Mutating a nanobody against a PUA domain protein from Diplodia seriata

The target, a PUA RNA-binding domain-containing protein or one domain of it: MPLVVPGINSTGDKTEEWTNHLLGKKIGDASDNMTFAKKDLPESHRVLKEGDAMTLDHNPDRLNIHVADDGTVRKVTHG

The starting design, a 116-residue nanobody: QVQLVESGGGLVQPRGSLRLSCAASGFTSSIIAISWYRQAPGKEREMVSTIYSSNGYTNYSDSVKGRFTISRDNAKNTVYLHMNSLKPEDTAVYYCNALTRSGFPWGQGTQVTVSS

Folding the sequences together gives this model.
Amino acid sequence: MPLVVPGINSTGDKTEEWTNHLLGKKIGDASDNMTFAKKDLPESHRVLKEGDAMTLDHNPDRLNIHVADDGTVRKVTHG
Amino acid sequence: QVQLVESGGGLVQPRGSLRLSCAASGFTSSIIAISWYRQAPGKEREMVSTIYSSNGYTNYSDSVKGRFTISRDNAKNTVYLHMNSLKPEDTAVYYCNALTRSGFPWGQGTQVTVSS
């Protein structure tokens, strides 16, 4: 039985949950308070630097990881 | 497909202790991390603690640091939240959640009530 919890926003659940694990971290070899292991990312993902052109295609399952110049994750979206 | 079942909630007096359990079943090798969240009536859900499967790294929200401890029993596929020095502010429904590459299954929740 699927568990739908009152007060949980279903529209943004996957983006919100990835944000909870990625924001403020860098992509690296292991997961801890400063890094998230690259191998644990979804198959459909991309890493975008500030100012990168985004394609006009839309893939609702693709995880877009927006990073600063130093590699720190600033924002997560899907599309 | 991962299923999570919480247990261990109840009524406890202030400064008391309680242990919550999050039993995982199904494709548990896909679990990257297990987190505890809580939601008090009229408030937004908030993260409480997380434990990562690969290296056992843990973190805690500031509101529970020093009072709560998250741990894992790999043989039982169960994650525990050991709650000490409980305060009325800890009253909430506690949920466990798994991060996997393909989804974020939630448990059904277990009520914790701390009352004087």

The site ran along a target helix bearing E17, W18 and H21, took in loop residues K25, S31, D32, N33 and F36, and reached K39 and D40. The nanobody met it with all three CDRs and some framework residues. Numbering is sequential along each chain, without an antibody scheme.

Every structure and outcome here came from computer prediction, and none was measured in a lab. Each step made two binder mutations in the best design so far, called the reference, and was compared with it.

Step 1 made I32Y in CDR1 and N55M in CDR2. I32 had rested against target D40, and N55 had hydrogen-bonded to the backbone of target S31. The pair was predicted to harm binding. The variant could not be placed reliably, but methionine cannot donate the side-chain bond that asparagine did, and tyrosine may have been too large.

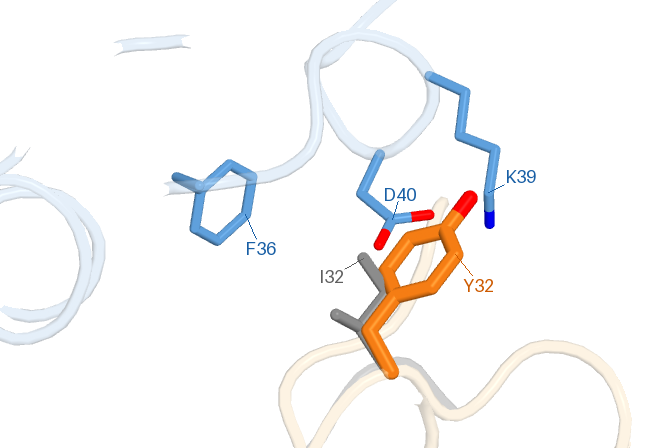
I32Y near target F36, K39 and D40, laid onto the earlier pose, with the old side chain gray, the new one orange and target residues blue. The close-ups each come from a single predicted structure, whose polar contacts are dashed; a bond that most other predictions lack is treated as absent in the text.

Step 2 made N97K and R101K, both in CDR3. N97 had only grazed target E17, while R101 had formed a salt bridge with target D40 and a hydrogen bond to the K39 backbone. Carrying both, the nanobody was predicted to bind more strongly, and it became the reference. K97 lay against E17 and formed a salt bridge with it. K101 gave up the D40 bridge but kept the backbone bond and touched both D40 and target L41. The new charge pair was a plausible source of the gain, though the mutations were not separated.

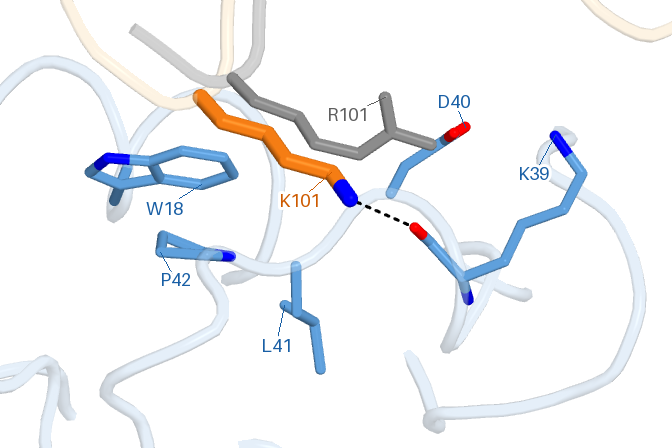
R101K beside target W18, K39, D40, L41 and P42.

Step 3 made Y52Q in CDR2 and L99I in CDR3. Y52 had hydrogen-bonded to target H21 and leaned on S31, and L99 had sat among target E17, W18, H21 and F36. Predicted affinity fell sharply, and no dependable pose emerged. Glutamine lacks the flat ring of tyrosine, and isoleucine branches closer to the backbone than leucine, so either could have spoiled the fit around H21.

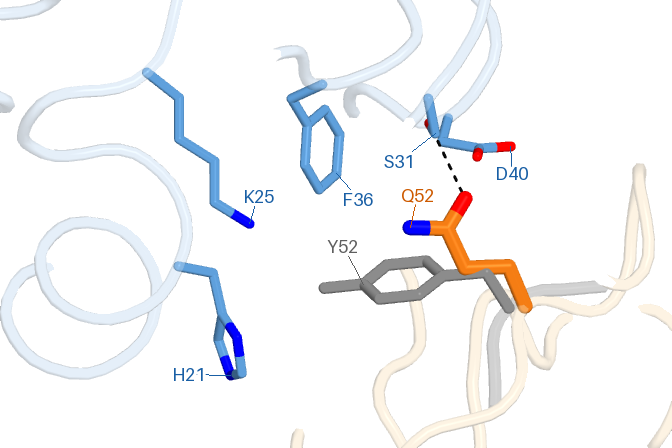
Y52Q beside target H21, K25, S31, F36 and D40.

Step 4 made K97R and K101D, replacing the lysine paired with target E17 and the one lying along target K39, D40 and L41. The variant lost predicted affinity, and its placement was uncertain. Arginine kept the charge at 97, whereas aspartate at 101 would have brought a negative charge near D40, making repulsion a reasonable suspect.

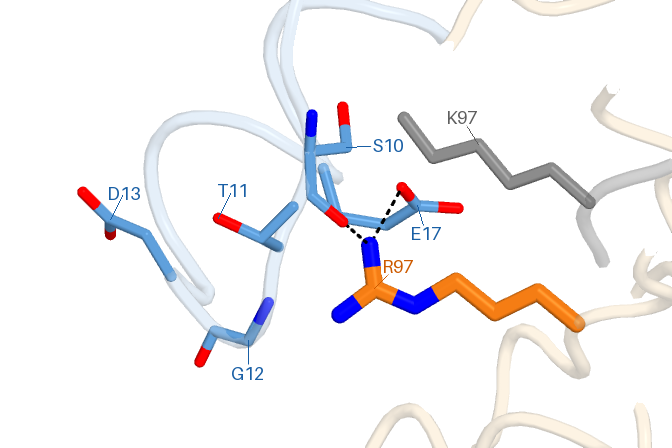
K97R beside target S10, T11, G12, D13 and E17.

Step 5 made I32Y and F104H. I32 had touched target D40, and F104, in CDR3, had covered target K14 and E17. The reference was predicted to remain the better binder by a wide margin. With no trustworthy pose, the cause stayed open, although I32Y had now appeared in both this setback and the first.

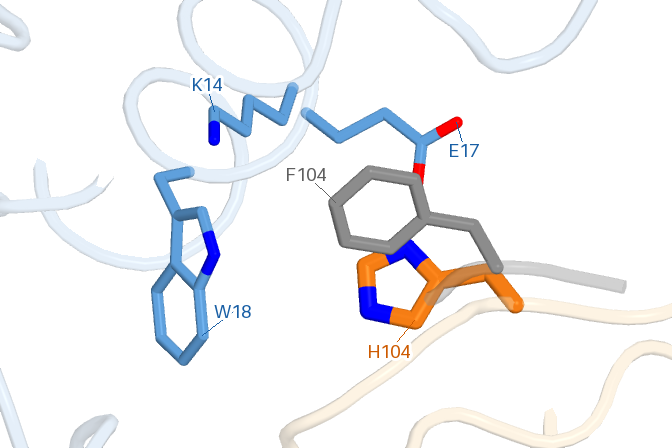
F104H beside target K14, E17 and W18.

Step 6 made Y52T and K101M, altering the tyrosine bonded to target H21 and the lysine bonded to the target K39 backbone. The pair was very harmful to predicted binding, and the complex did not settle. Threonine was probably too short to stand in for tyrosine, and methionine resembles lysine in shape but lacks its charged, hydrogen-bonding tip.

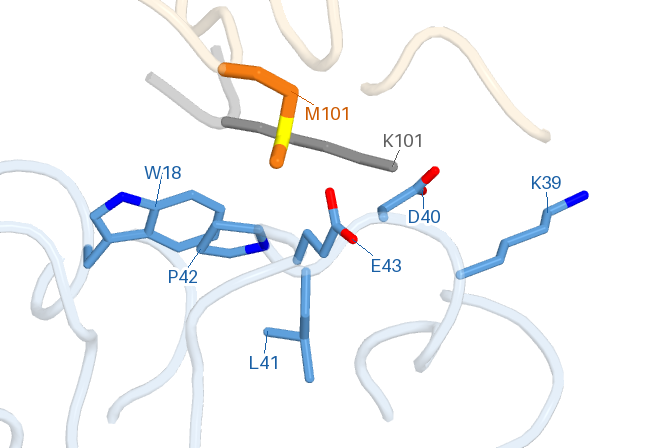
K101M beside target W18 and K39 through E43.

Step 7 made N55S and, in CDR3, T100I. N55 had bonded to the target S31 backbone, and T100 had just brushed target W18. With these, the nanobody was a stronger predicted binder and took over as the reference. S55 kept the backbone bond using a smaller side chain, and I100 remained at the fringe of W18. The contacts did not explain the gain.

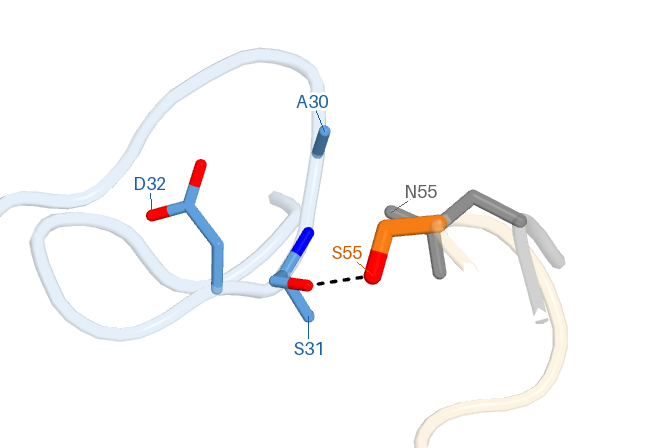
N55S beside target A30, S31 and D32.

Step 8 made A33S in CDR1 and L99P. A33 had been marginally in contact with target H21, while L99 had nestled against target W18, H21 and F36. Computed affinity dropped steeply, leaving no credible pose. Proline would have shortened the reach into that aromatic patch and constrained the CDR3 backbone, though the serine may also have contributed.

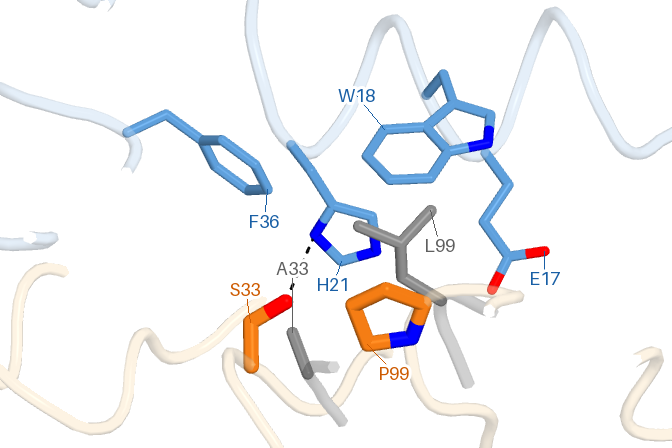
L99P and A33S beside target E17, W18, H21 and F36.

Step 9 made L99N and F104E. L99 had occupied the same aromatic patch, and F104 had lain across target D13, K14 and E17. This variant lost much of its predicted affinity and could not be positioned with confidence. Asparagine put a polar amide where leucine had offered a hydrophobic surface, and glutamate may have been repelled by D13 and E17.

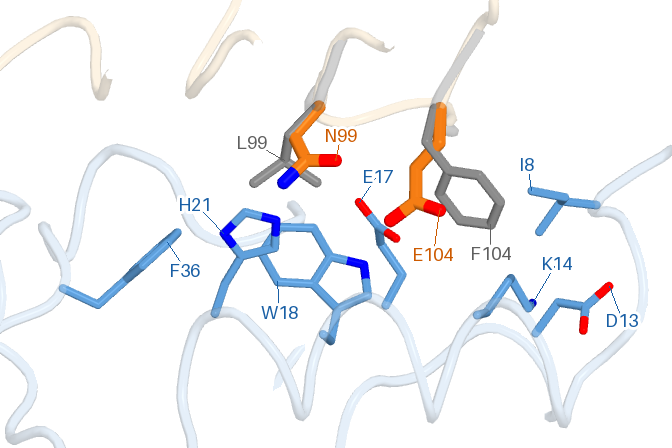
L99N and F104E laid onto the earlier pose, near target D13, K14, E17, W18, H21 and F36.

Step 10 made S54T in CDR2 and K101M. S54 had skimmed target S31, K39 and D40, and K101 had bonded to the K39 backbone and touched D40 and L41. The reference was expected to bind far better than this variant, whose pose was unresolved. K101M had now fared badly with different partners, suggesting that the lysine's amino group mattered.

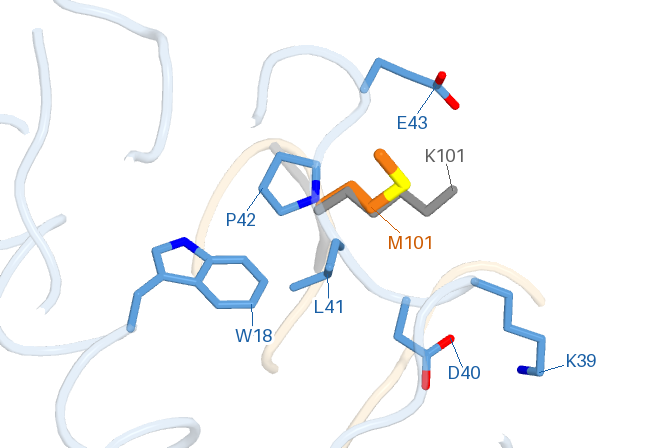
K101M laid onto the earlier pose, near target W18 and K39 through E43.

Step 11 made S55T and Y57F, both in CDR2. S55 had bonded to the target S31 backbone, and Y57 had rested on target D32 and N33. The pair made no real difference to predicted binding, and the reference stayed. T55 kept the bond and sat closer against S31, F57 kept the tyrosine's contacts, and binder F104 picked up target N9. The hydroxyl at 57 therefore seemed dispensable.

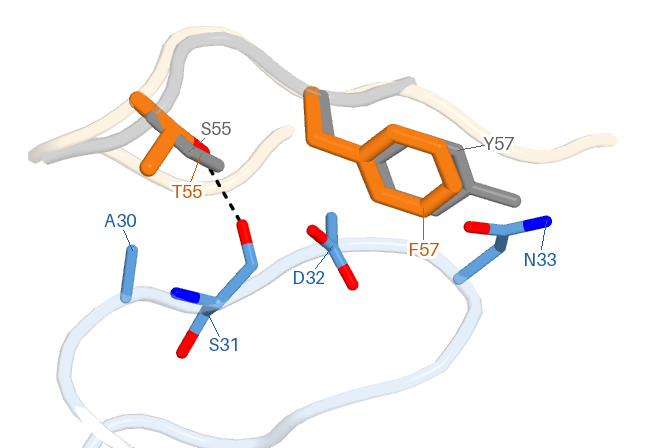
Y57F and S55T beside target A30, S31, D32 and N33.

Step 12 made Y52I and L99N. Y52 had hydrogen-bonded to target H21 and K25 while lying against H21 and S31, and L99 had met target W18, H21 and F36. The resulting nanobody was a far weaker predicted binder, with no reliable pose. Isoleucine cannot make the tyrosine's side-chain bonds, and asparagine was again a likely mismatch for the aromatic patch.

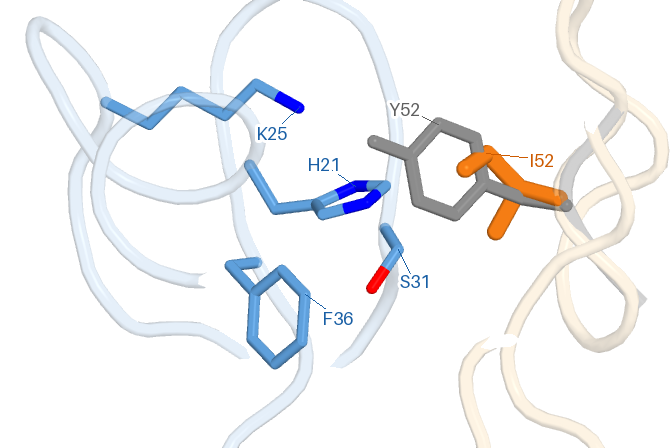
Y52I laid onto the earlier pose, near target H21, K25, S31 and F36.

Step 13 made S55N and K97N, restoring the starting residues in place of the serine bonded to target S31 and the lysine paired with target E17. Predicted affinity decreased. N55 still bonded to the S31 backbone, but N97 hardly reached E17. Binder Y37 gained hydrogen bonds to target E17 and N20, binder F104 traded target D13 for W18, and binder Y52 lay less closely against target H21. The lost salt bridge was the likeliest cause, consistent with step 2.

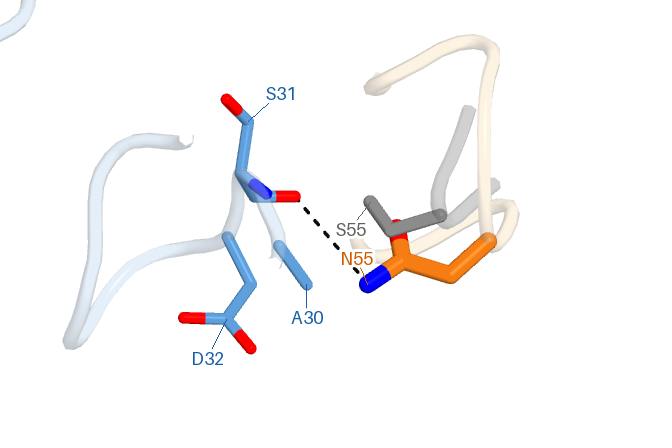
S55N beside target A30, S31 and D32.

Step 14 made L99N and F104Y, changing the leucine against target W18, H21 and F36 and the phenylalanine over target D13, K14 and E17. The variant suffered a large loss of predicted affinity, and its pose was indeterminate. Since tyrosine only adds a hydroxyl to phenylalanine, suspicion fell mainly on L99N.

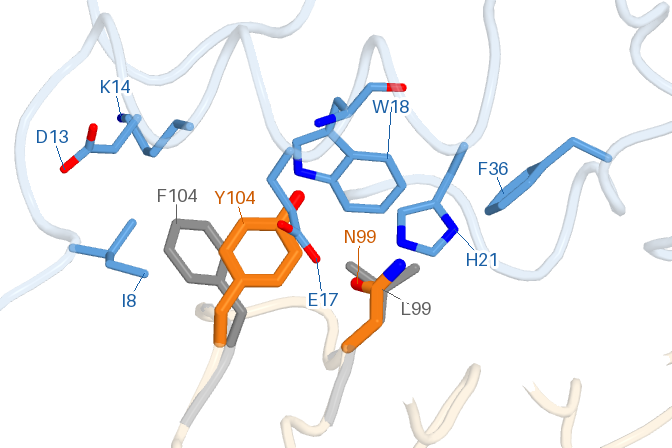
F104Y and L99N laid onto the earlier pose, near target D13, K14, E17, W18, H21 and F36.

Step 15 made S55L and L99I. S55 had bonded to the target S31 backbone, and L99 had filled the target's aromatic patch. In the prediction, the reference far outperformed this variant, which found no convincing placement. Leucine at 55 could not supply the side-chain bond. L99I had also fared poorly in step 3, hinting that position 99 depended on shape as well as hydrophobicity.

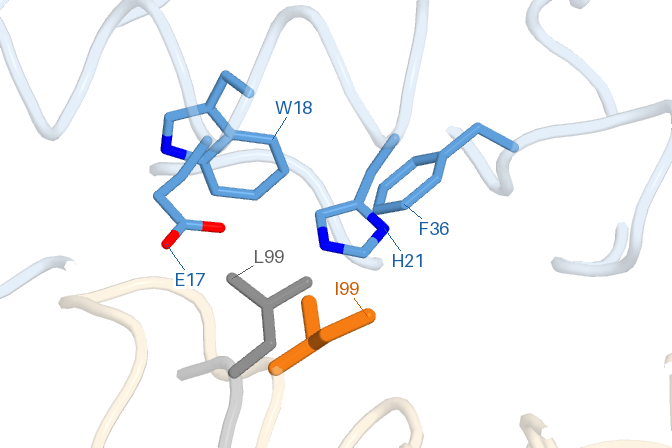
L99I beside target E17, W18, H21 and F36.

Step 16 made Y57A and F104S. Y57 had lain on target D32 and N33, and F104 on target D13, K14 and E17. The pair was greatly beneficial to predicted binding and gave the new reference. The pose shifted, with A57 still touching D32 and S104 making no consistent contact. Binder Y37 gained a hydrogen bond to target N20, binder M47 came against N20, and binder Y52 reached D32. Removing one or both rings may have let the nanobody seat more favorably, which would also explain why keeping a ring at either position had brought no gain.

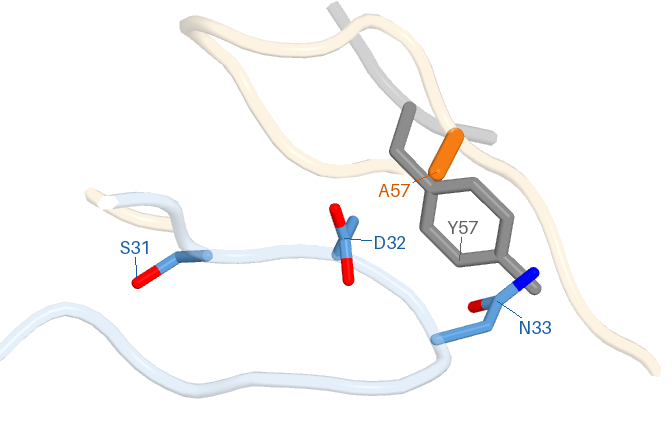
Y57A beside target S31, D32 and N33.

Step 17 made S55Y and K97M, replacing the hydrogen-bond partner of target S31 and the salt-bridge partner of target E17. With them, the nanobody was expected to bind far more weakly. The pose moved, Y55 touched target A30 without the S31 bond, and M97 met E17 with no charge to pair. Binder W106 gained a hydrogen bond to E17, but binder L99 left E17 and binder N59 lost its bond to target N33. The missing polar interactions probably outweighed the new contacts.

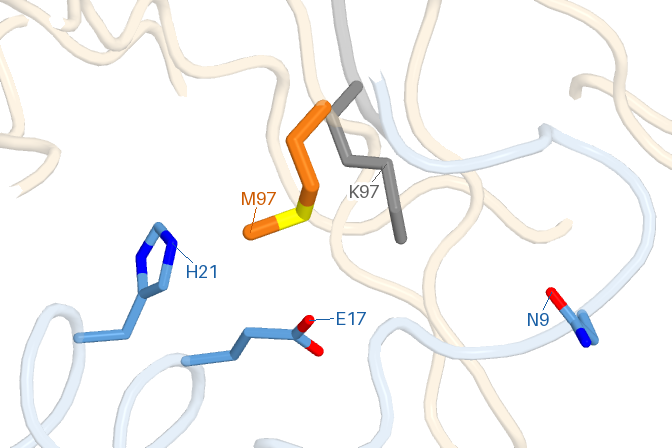
K97M beside target N9, E17 and H21.

Step 18 made A33S and K101R. A33 had been at the edge of target H21, and K101 had bonded to the target K39 backbone and touched D40 and L41. Modelled affinity decreased greatly. S33 remained peripheral, R101 stayed against D40 but bonded to the L41 backbone instead, and binder M47 gained contact with H21. These modest changes did not account for so large a loss, though they suggested that positive charge alone might not suffice at 101.

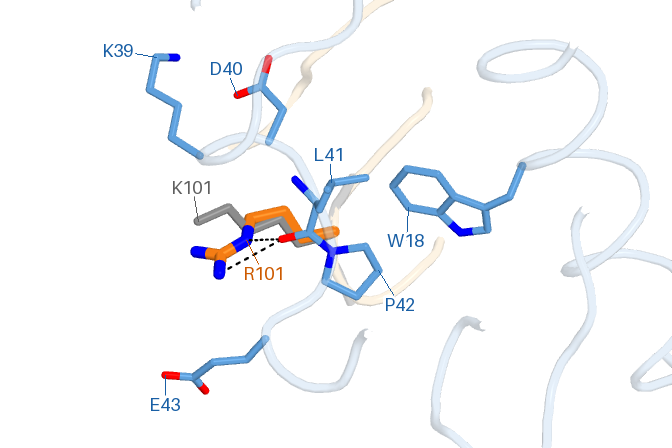
K101R beside target W18 and K39 through E43.

Step 19 made Y52S and A57G. Y52 had bonded to target H21 and K25 and lain against H21, S31 and D32, while A57 had touched D32. The variant lost a great deal of predicted affinity and had no well-defined pose. Serine probably could not span the distance that tyrosine did, and glycine may have loosened CDR2.

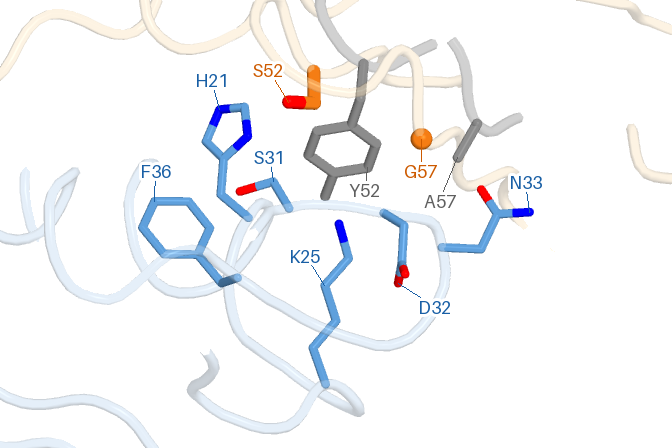
Y52S and A57G beside target H21, K25, S31, D32, N33 and F36.

The best design came from step 16. It carried N55S, Y57A, N97K, T100I, R101K and F104S, and was predicted to bind far better than the start, with a confidently modelled interface.

Its sequence: QVQLVESGGGLVQPRGSLRLSCAASGFTSSIIAISWYRQAPGKEREMVSTIYSSSGATNYSDSVKGRFTISRDNAKNTVYLHMNSLKPEDTAVYYCKALIKSGSPWGQGTQVTVSS

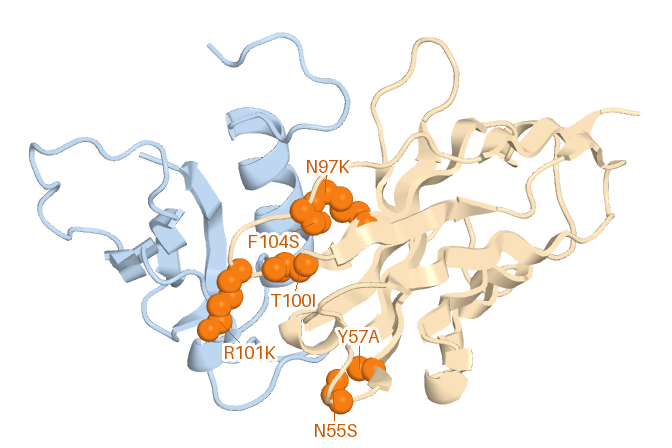
The final complex, with the target pale blue, the binder pale orange and the side chains that differ from the start as orange spheres.

For this target, the predictions favored a binder with leucine at 99 against target W18, H21 and F36, and tyrosine at 52 bonding to target H21 and K25. Every variant that replaced either fared far worse, though always with a second mutation present. They favored lysine at 97 to pair with target E17, lysine at 101 to reach the target K39 backbone, and a small hydrogen-bond donor such as serine or threonine at 55 for the target S31 backbone. Alanine at 57 and serine at 104, taken together, were preferred to the original rings.

In the final model, binder I32 also met target F36 and D40, and binder S35 bonded to target H21. Framework Y37 and M47 engaged target N20, framework R45 formed salt bridges with target D13 and E16, and binder T58 and N59 bonded to target N33. The predictions argued against replacing L99, Y52 or either lysine, even with a similar residue, and against large hydrophobic side chains at 55. With less certainty, they also disfavored tyrosine at 32, serine at 33 and acidic residues facing the target's own acidic side chains.